Q: The target is a STAS domain-containing protein.

Target sequence: MTVKFEKEPHARHTMIRVSGRLRSKHLDELKVQLAEAQPRIVLDLNGVTLVDIEIVRFLNDCEDAGVELLNCRPYIREWMIRENEREE

Starting minibinder: SSNPSAEFLYYFISYQLNYIFVALVNKPGVTQASIDEFYRLNSELAELDELEEEGEVEEEEARRRLRSVYRRLLRLIFD

Predicted complex (target, then binder):
Amino acid sequence: MTVKFEKEPHARHTMIRVSGRLRSKHLDELKVQLAEAQPRIVLDLNGVTLVDIEIVRFLNDCEDAGVELLNCRPYIREWMIRENEREE
Amino acid sequence: SSNPSAEFLYYFISYQLNYIFVALVNKPGVTQASIDEFYRLNSELAELDELEEEGEVEEEEARRRLRSVYRRLLRLIFD
Repeated sequence: MTVKFEKEPHARHTMIRVSGRLRSKHLDELKVQLAEAQPRIVLDLNGVTLVDIEIVRFLNDCEDAGVELLNCRPYIREWMIRENEREE
Repeated sequence: SSNPSAEFLYYFISYQLNYIFVALVNKPGVTQASIDEFYRLNSELAELDELEEEGEVEEEEARRRLRSVYRRLLRLIFD
């Protein structure tokens, strides 16, 4: 099954569009995409329909590091909030 | 009869997750236990997806478990 990463350059940031069922096995590739992107980074999650807990934790880490998350589905966003509160 | 493949069921159920979640949190009398169960079922779906890719679960078993996950998800909003 396929997770897709599409980079889209903009004037002052890089948009990375993610789609598919994003699970912990994809973290290495996601990290590569983020490391190769020009700051400022925007991660568009509109196409992400399934995540596991490791992805939730990683997304929280990304936001803490200044990555902007767009179009995160409500159930994923709520899970990120819950997990962030537990870690505090 | 025609049985959907496990891949189709992963696709279909994963696309339904947000709809189900929105319906659940707007349901009168929703409990924290129901919301916790939603996330447990989401985690089970993600685990099955990984196990099937690794060859740890046969397709027929994956289909049975996926249908069970979906039924339990629907129960959260219709029961």

A: All structures and binding outcomes here come from prediction rather than measurement.

Q: I'm tempted to drop the binder variant with I to W at position 35 and D to I at position 49. Would that mean missing a better binder?

A: No, drop it; predicted binding declines, so the starting design remains our reference, the best so far. In its second helix, I35 only grazes target R82, while D49 forms salt bridges with target R21 and R23. The variant cannot be placed reliably. Losing the acid is a plausible cause, though the bulky tryptophan may contribute.

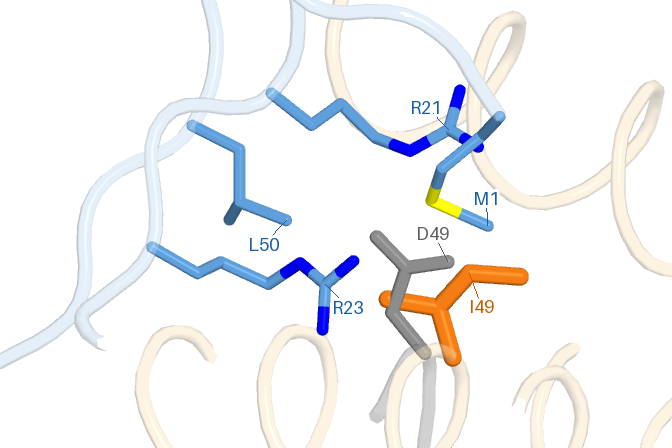
D to I at 49, overlaid on the earlier pose near target M1, R21, R23 and L50, with the old side chain gray, the new orange and target residues blue. These views use one predicted model apiece and draw its polar contacts as dashes; only those that persist from model to model count as bonds in the text.

Q: Would you expect S to P at position 2 and N to Q at position 18 to help this binder engage the target?

A: Yes, they should help, and this variant becomes the reference. Position 2, in a loop, makes no lasting target contact either way. In the first helix, Q18 keeps N18's hydrogen bond to the target's Y75 backbone, while its packing shifts from R73 and P74 to P74 and Y75. The longer amide may fit better, but neither mutation can be credited alone.

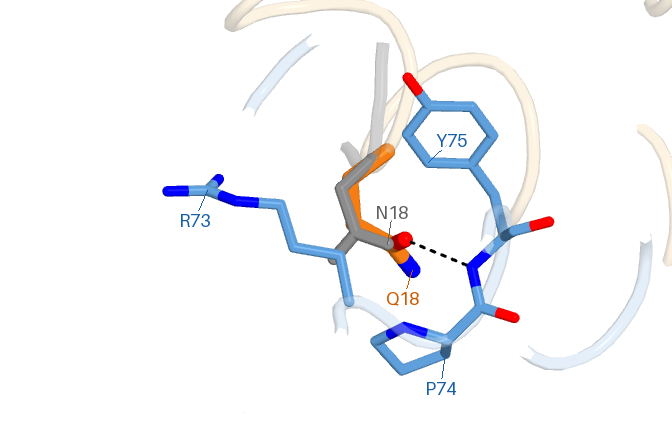
N to Q at 18, beside target R73, P74 and Y75.

Q: Does the variant with D to A at position 49 and E to Y at position 53 enhance binding?

A: No, it sharply reduces predicted binding. In the reference, these second-helix acids pair with a basic patch on the target, D49 with R21 and R23, and E53 with R23 and K25. Neither replacement is charged, which probably explains why no convincing complex emerges.

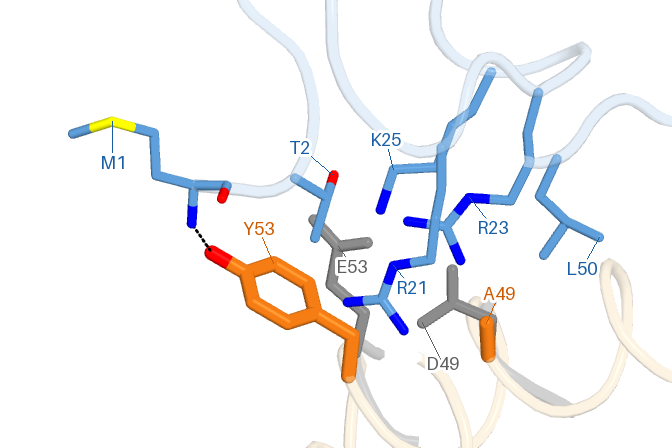
D to A at 49 and E to Y at 53, near target R21, R23 and K25.

Q: Would I miss a better binder by skipping L to F at position 17?

A: No, skip it; modelled binding declines. L17, in the first helix, rests against target Y75, and phenylalanine keeps that contact while also reaching target L50. The contacts don't explain the decline, but they show that touching more of the target need not help.

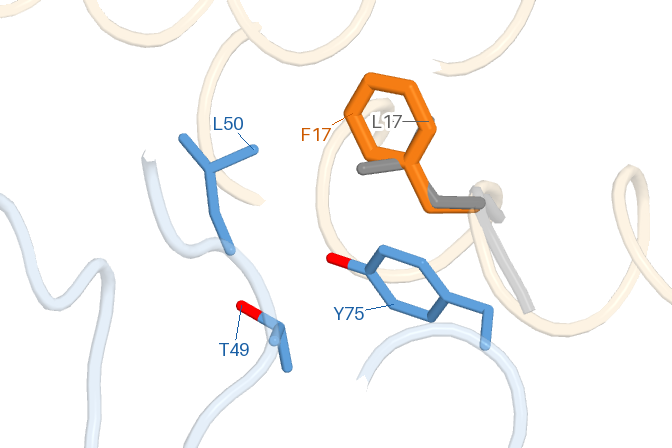
L to F at 17, beside target T49, L50 and Y75.

Q: Would you expect D to Q at position 49 to help?

A: No, it should hinder engagement severely, and the variant has no dependable bound position. Glutamine can form hydrogen bonds, but it cannot replace aspartate's salt bridges to target R21 and R23. As this is the only mutation, it suggests that negative charge matters here.

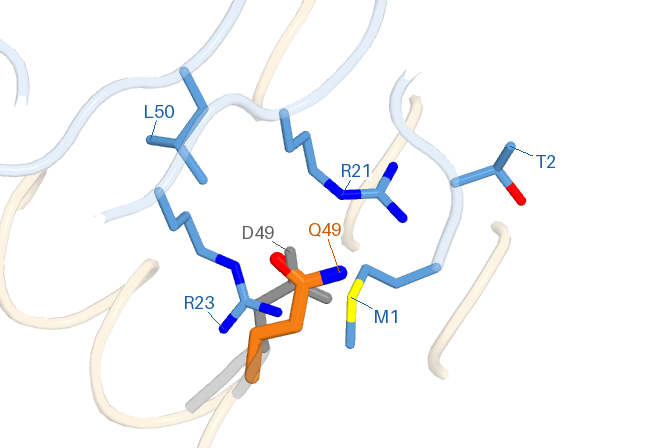
D to Q at 49, near target R21, R23 and L50.

Q: Does E to W at position 7 with S to E at position 14 enhance binding?

A: No, computed binding falls steeply. On the reference's first helix, E7 forms a salt bridge with target R21, and S14 sits against target R21 and T49, hydrogen bonding to the latter. The variant's placement is uncertain. It may suffer from the lost bridge, from crowding at 14, or from both.

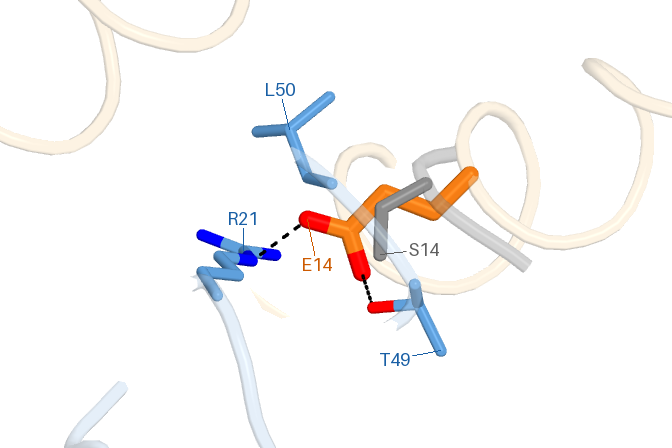
S to E at 14, beside target R21, T49 and L50.

Q: I'm tempted to drop F to A at position 21 with F to L at position 38. Would I be missing anything?

A: No, drop it; predicted binding is far weaker, with no trustworthy complex. The binder's F21 and F38 meet target Y75 from the first and second helices, and F21 also touches target E78. Shrinking both rings probably leaves that tyrosine poorly enclosed.

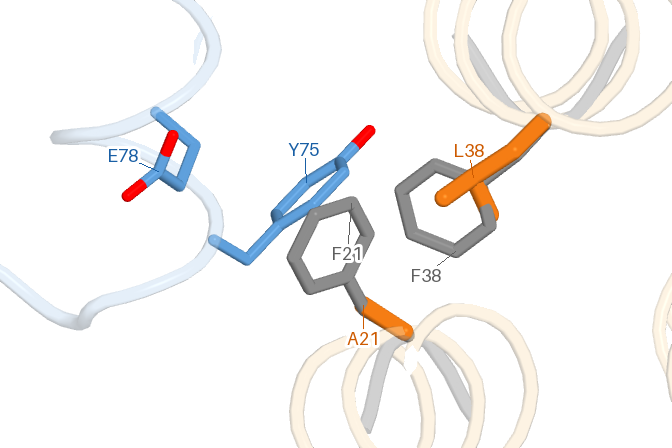
F to A at 21 and F to L at 38, with target Y75 and E78.

Q: Should Y to E at position 11 and R to A at position 75 help the binder engage?

A: Yes, they are predicted to help, and both enter the reference. In the first helix, Y11 hardly reaches target R21, whereas E11 forms a salt bridge with it. Binder position 75, in the third helix, has no consistent target contact before or after. Elsewhere, binder Y39 gains a hydrogen bond to the target's W79 backbone, and binder N42 loses one to target Y75. The new bridge is an appealing explanation, though both mutations make the binder more negative, which may suit this basic site.

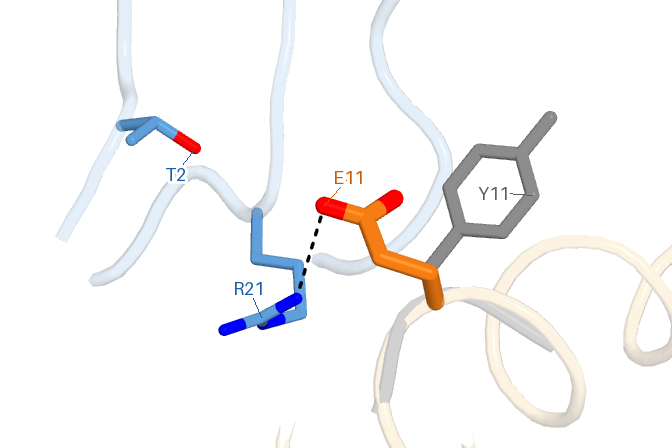
Y to E at 11, near target T2 and R21.

Q: Does E to L at position 7 enhance binding?

A: No, it greatly reduces expected binding. E7's salt bridge to target R21 gives way to a glancing contact, and binder E53 stops packing against target K25. Even with E11 nearby, the binder seems to need this acid.

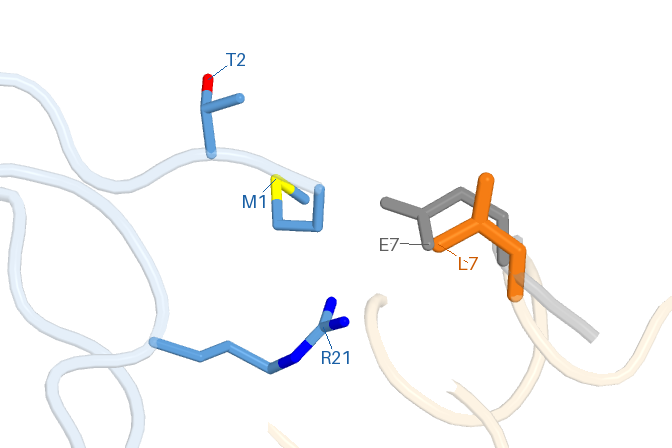
E to L at 7, near target M1, T2 and R21.

Q: If I leave out Y to W at position 10 with D to E at position 49, do I miss a better binder?

A: No, it is predicted to bind about the same, so the reference stands. Either ring at 10, in the first helix, lies against target R21. E49 keeps the bridges to target R21 and R23 and adds contact with M1, while binder E11 loses its bridge, among other shifts. Preserving the charge at 49 probably makes the longer side chain tolerable.

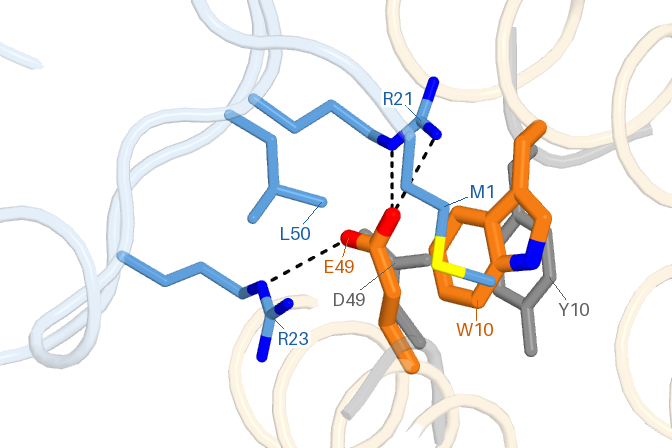
D to E at 49 and Y to W at 10, with target M1, R21 and R23.

Q: Would you expect Y to F at position 39 to help?

A: No, modelled engagement seems unaffected, and the reference keeps tyrosine. From the second helix, Y39 packs against target W79 and R82 and hydrogen bonds to the backbone of Y75 and W79. Phenylalanine loses those bonds but keeps the packing and adds target E78. Target R82 also trades its bridge with binder D36 for a hydrogen bond with Q32. The hydroxyl appears dispensable.

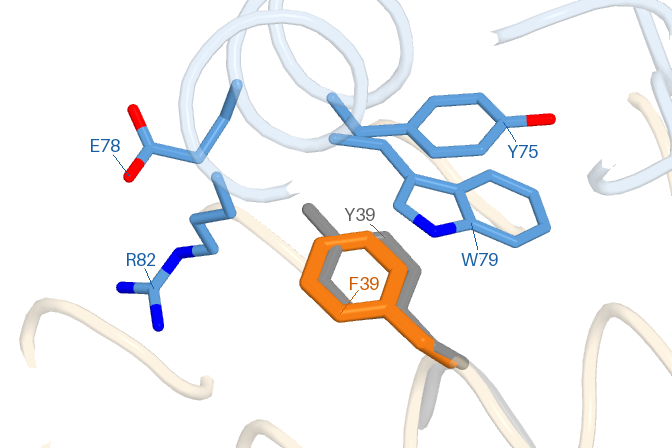
Y to F at 39, among target Y75, E78, W79 and R82.

Q: Does Y to L at position 39 enhance binding?

A: No, it reduces predicted binding. Leucine still touches target W79 and R82 but lacks the backbone hydrogen bonds, and binder S14, Q18 and E53 lose some packing. Since phenylalanine manages without those bonds, the aromatic ring is probably what leucine fails to replace.

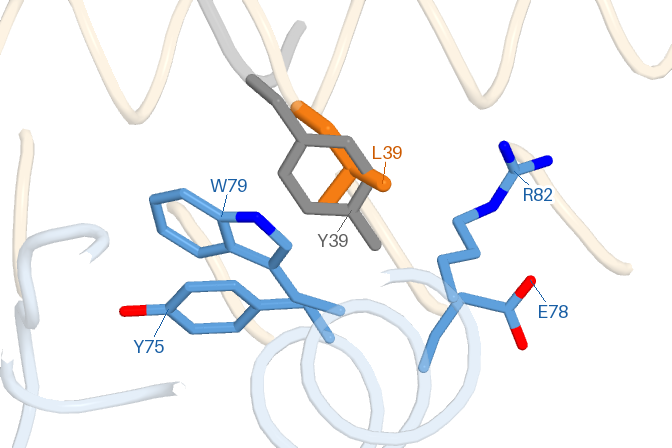
Y to L at 39, among target Y75, E78, W79 and R82.

Q: Would dropping Y to N at position 10 with L to P at position 17 cost me a better binder?

A: No, drop it; computed binding is much poorer, with no clear docking arrangement. In the reference, Y10 leans on target R21 and L17 on target Y75. Proline lacks the backbone hydrogen a helix relies on and may distort the first helix, although asparagine could share the blame.

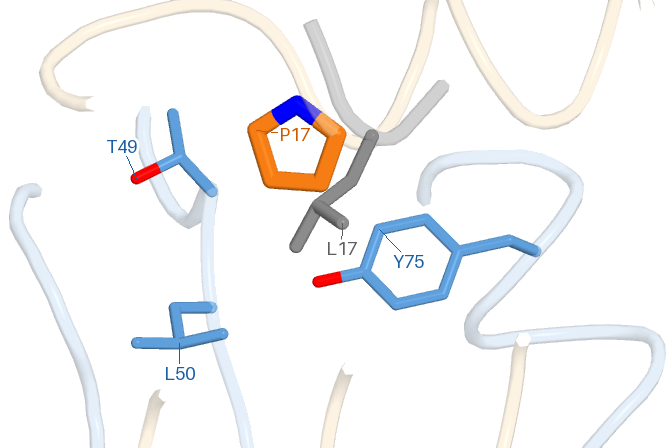
L to P at 17, near target T49, L50 and Y75.

Q: Would you expect E to N at position 7 and D to Y at position 49 to aid engagement?

A: No, they should hinder it badly. Both original acids pair with target R21, and D49 also with R23. The variant finds no reliable placement, consistent with the cost of neutralizing either position alone.

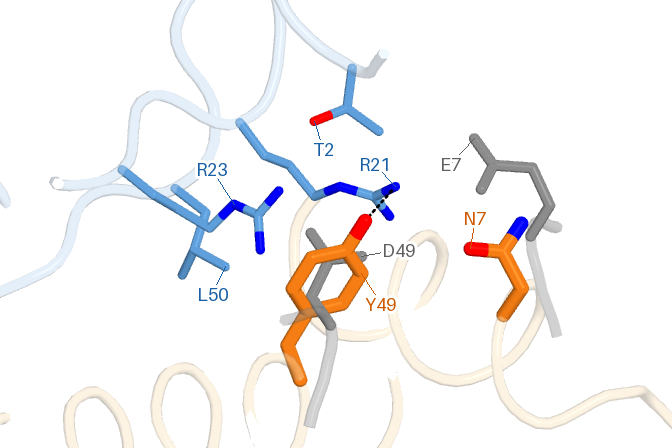
D to Y at 49 and E to N at 7, near target R21 and R23.

Q: Does S to H at position 14 with E to S at position 53 enhance binding?

A: No, predicted binding drops heavily, and the complex is poorly defined. In the reference, S14 nestles against target R21 and T49, while E53 bridges to target R23 and K25. Histidine may be too large, and serine cannot form those bridges, but the two effects aren't separated.

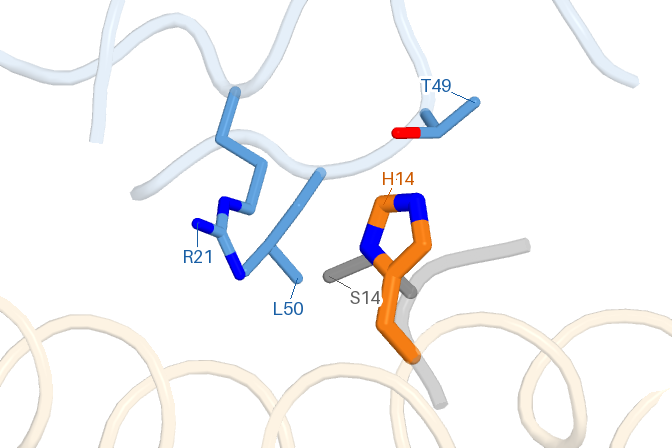
S to H at 14, beside target R21, T49 and L50.

Q: I'm tempted to drop Q to P at position 18 with Y to F at position 39. Would I miss an improvement?

A: No, drop it; expected binding declines sharply. P18 still touches target R73 and Y75 but loses Q18's contact with P74 and its hydrogen bond to the Y75 backbone. Binder N42 also loses its bond to the target's V51 backbone. F39 packs as it does alone, where it makes little difference, so proline is the likely cause, perhaps through both lost bonding and helix strain.

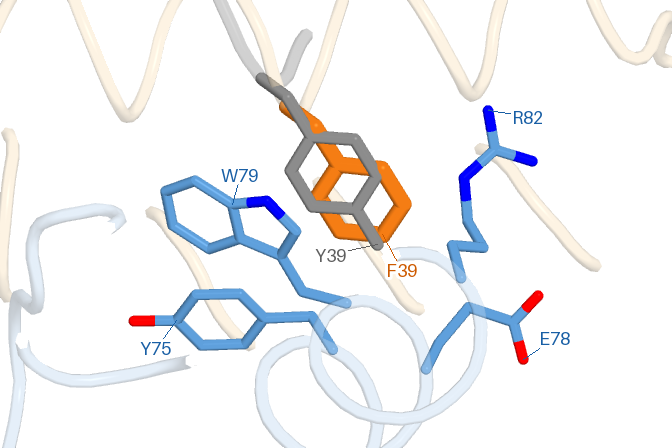
Y to F at 39, with target Y75, E78, W79 and R82.

Q: Should L to F at position 17 and F to M at position 21 help engagement?

A: No, they are predicted to hinder it greatly, leaving no credible bound arrangement. Both original residues press on target Y75, and F21 also on E78. F17 is already unfavorable alone, and exchanging the ring at 21 for flexible methionine seems to compound the problem.

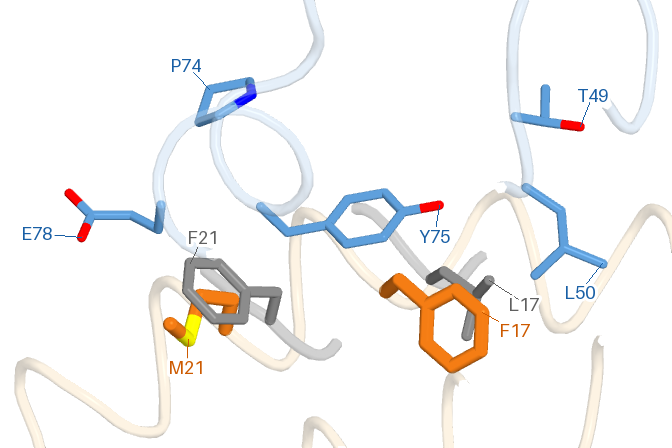
L to F at 17 and F to M at 21, near target L50, P74, Y75 and E78.

Q: Does Y to I at position 10 enhance binding?

A: Yes, it greatly enhances predicted binding, and this variant becomes the reference. Isoleucine packs against target R21, as tyrosine does, while binder S14 loses contact with R21 and binder A46 with target L50. These contacts don't explain the gain. Possibly a compact hydrophobic side chain fits better beside that arginine and its acidic partners.

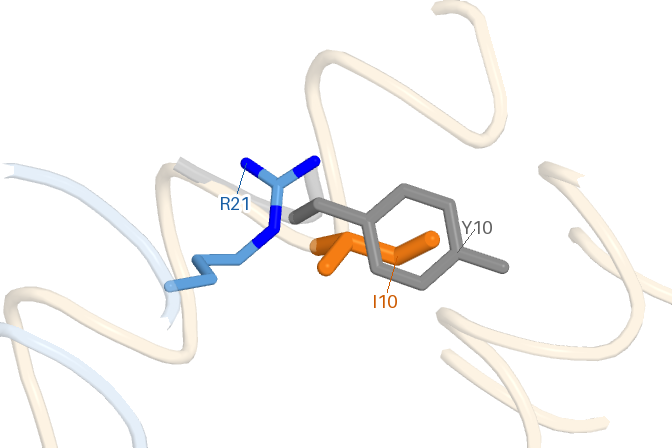
Y to I at 10, beside target R21.

Q: Would I miss a better binder by dropping I to R at position 10 with L to F at position 45?

A: No, drop it; modelled binding declines. R10 replaces isoleucine's packing with a positive charge close to target R21, and binder E11 loses its bridge there. In the second helix, F45 touches target L50 just as L45 does. Repulsion is a reasonable inference, though an effect of phenylalanine can't be excluded.

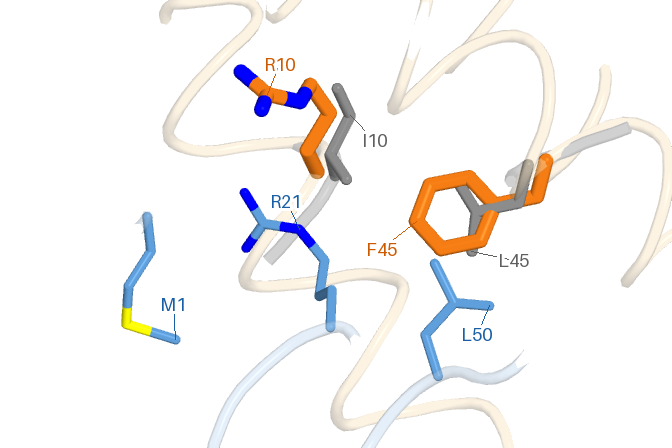
I to R at 10 and L to F at 45, with target M1, R21 and L50.

Q: Which design is best overall?

A: The one carrying S to P at 2, Y to I at 10, Y to E at 11, N to Q at 18 and R to A at 75. It is predicted to bind far better than the start, with a confidently modelled interface.

Its sequence: SPNPSAEFLIEFISYQLQYIFVALVNKPGVTQASIDEFYRLNSELAELDELEEEGEVEEEEARRRLRSVYRRLLALIFD

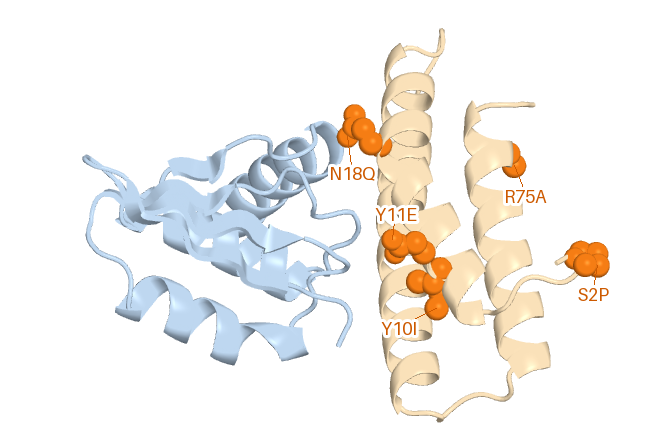
The whole final complex, with the target pale blue, the binder pale orange and side chains that differ from the start as orange spheres.

Q: What does this target want from a binder?

A: The predictions favor acids facing the target's R21, R23 and K25. The evidence is clearest at binder positions 7 and 49, with E11, E50, E53 and E54 adding salt bridges. At position 10, beside target R21, they prefer isoleucine to tyrosine.

Around target Y75, they favor hydrophobic packing from binder L17, F21 and F38, with Q18 hydrogen bonding to the target backbone. Binder position 39 does best with an aromatic ring against target W79 and R82.

They argue against neutralizing binder positions 7 or 49, phenylalanine at 17 and leucine at 39. Paired mutations also caution, less directly, against proline in the first helix, larger residues at 14, positive charge at 10, and losing the acid at 53 or the rings at 21 and 38.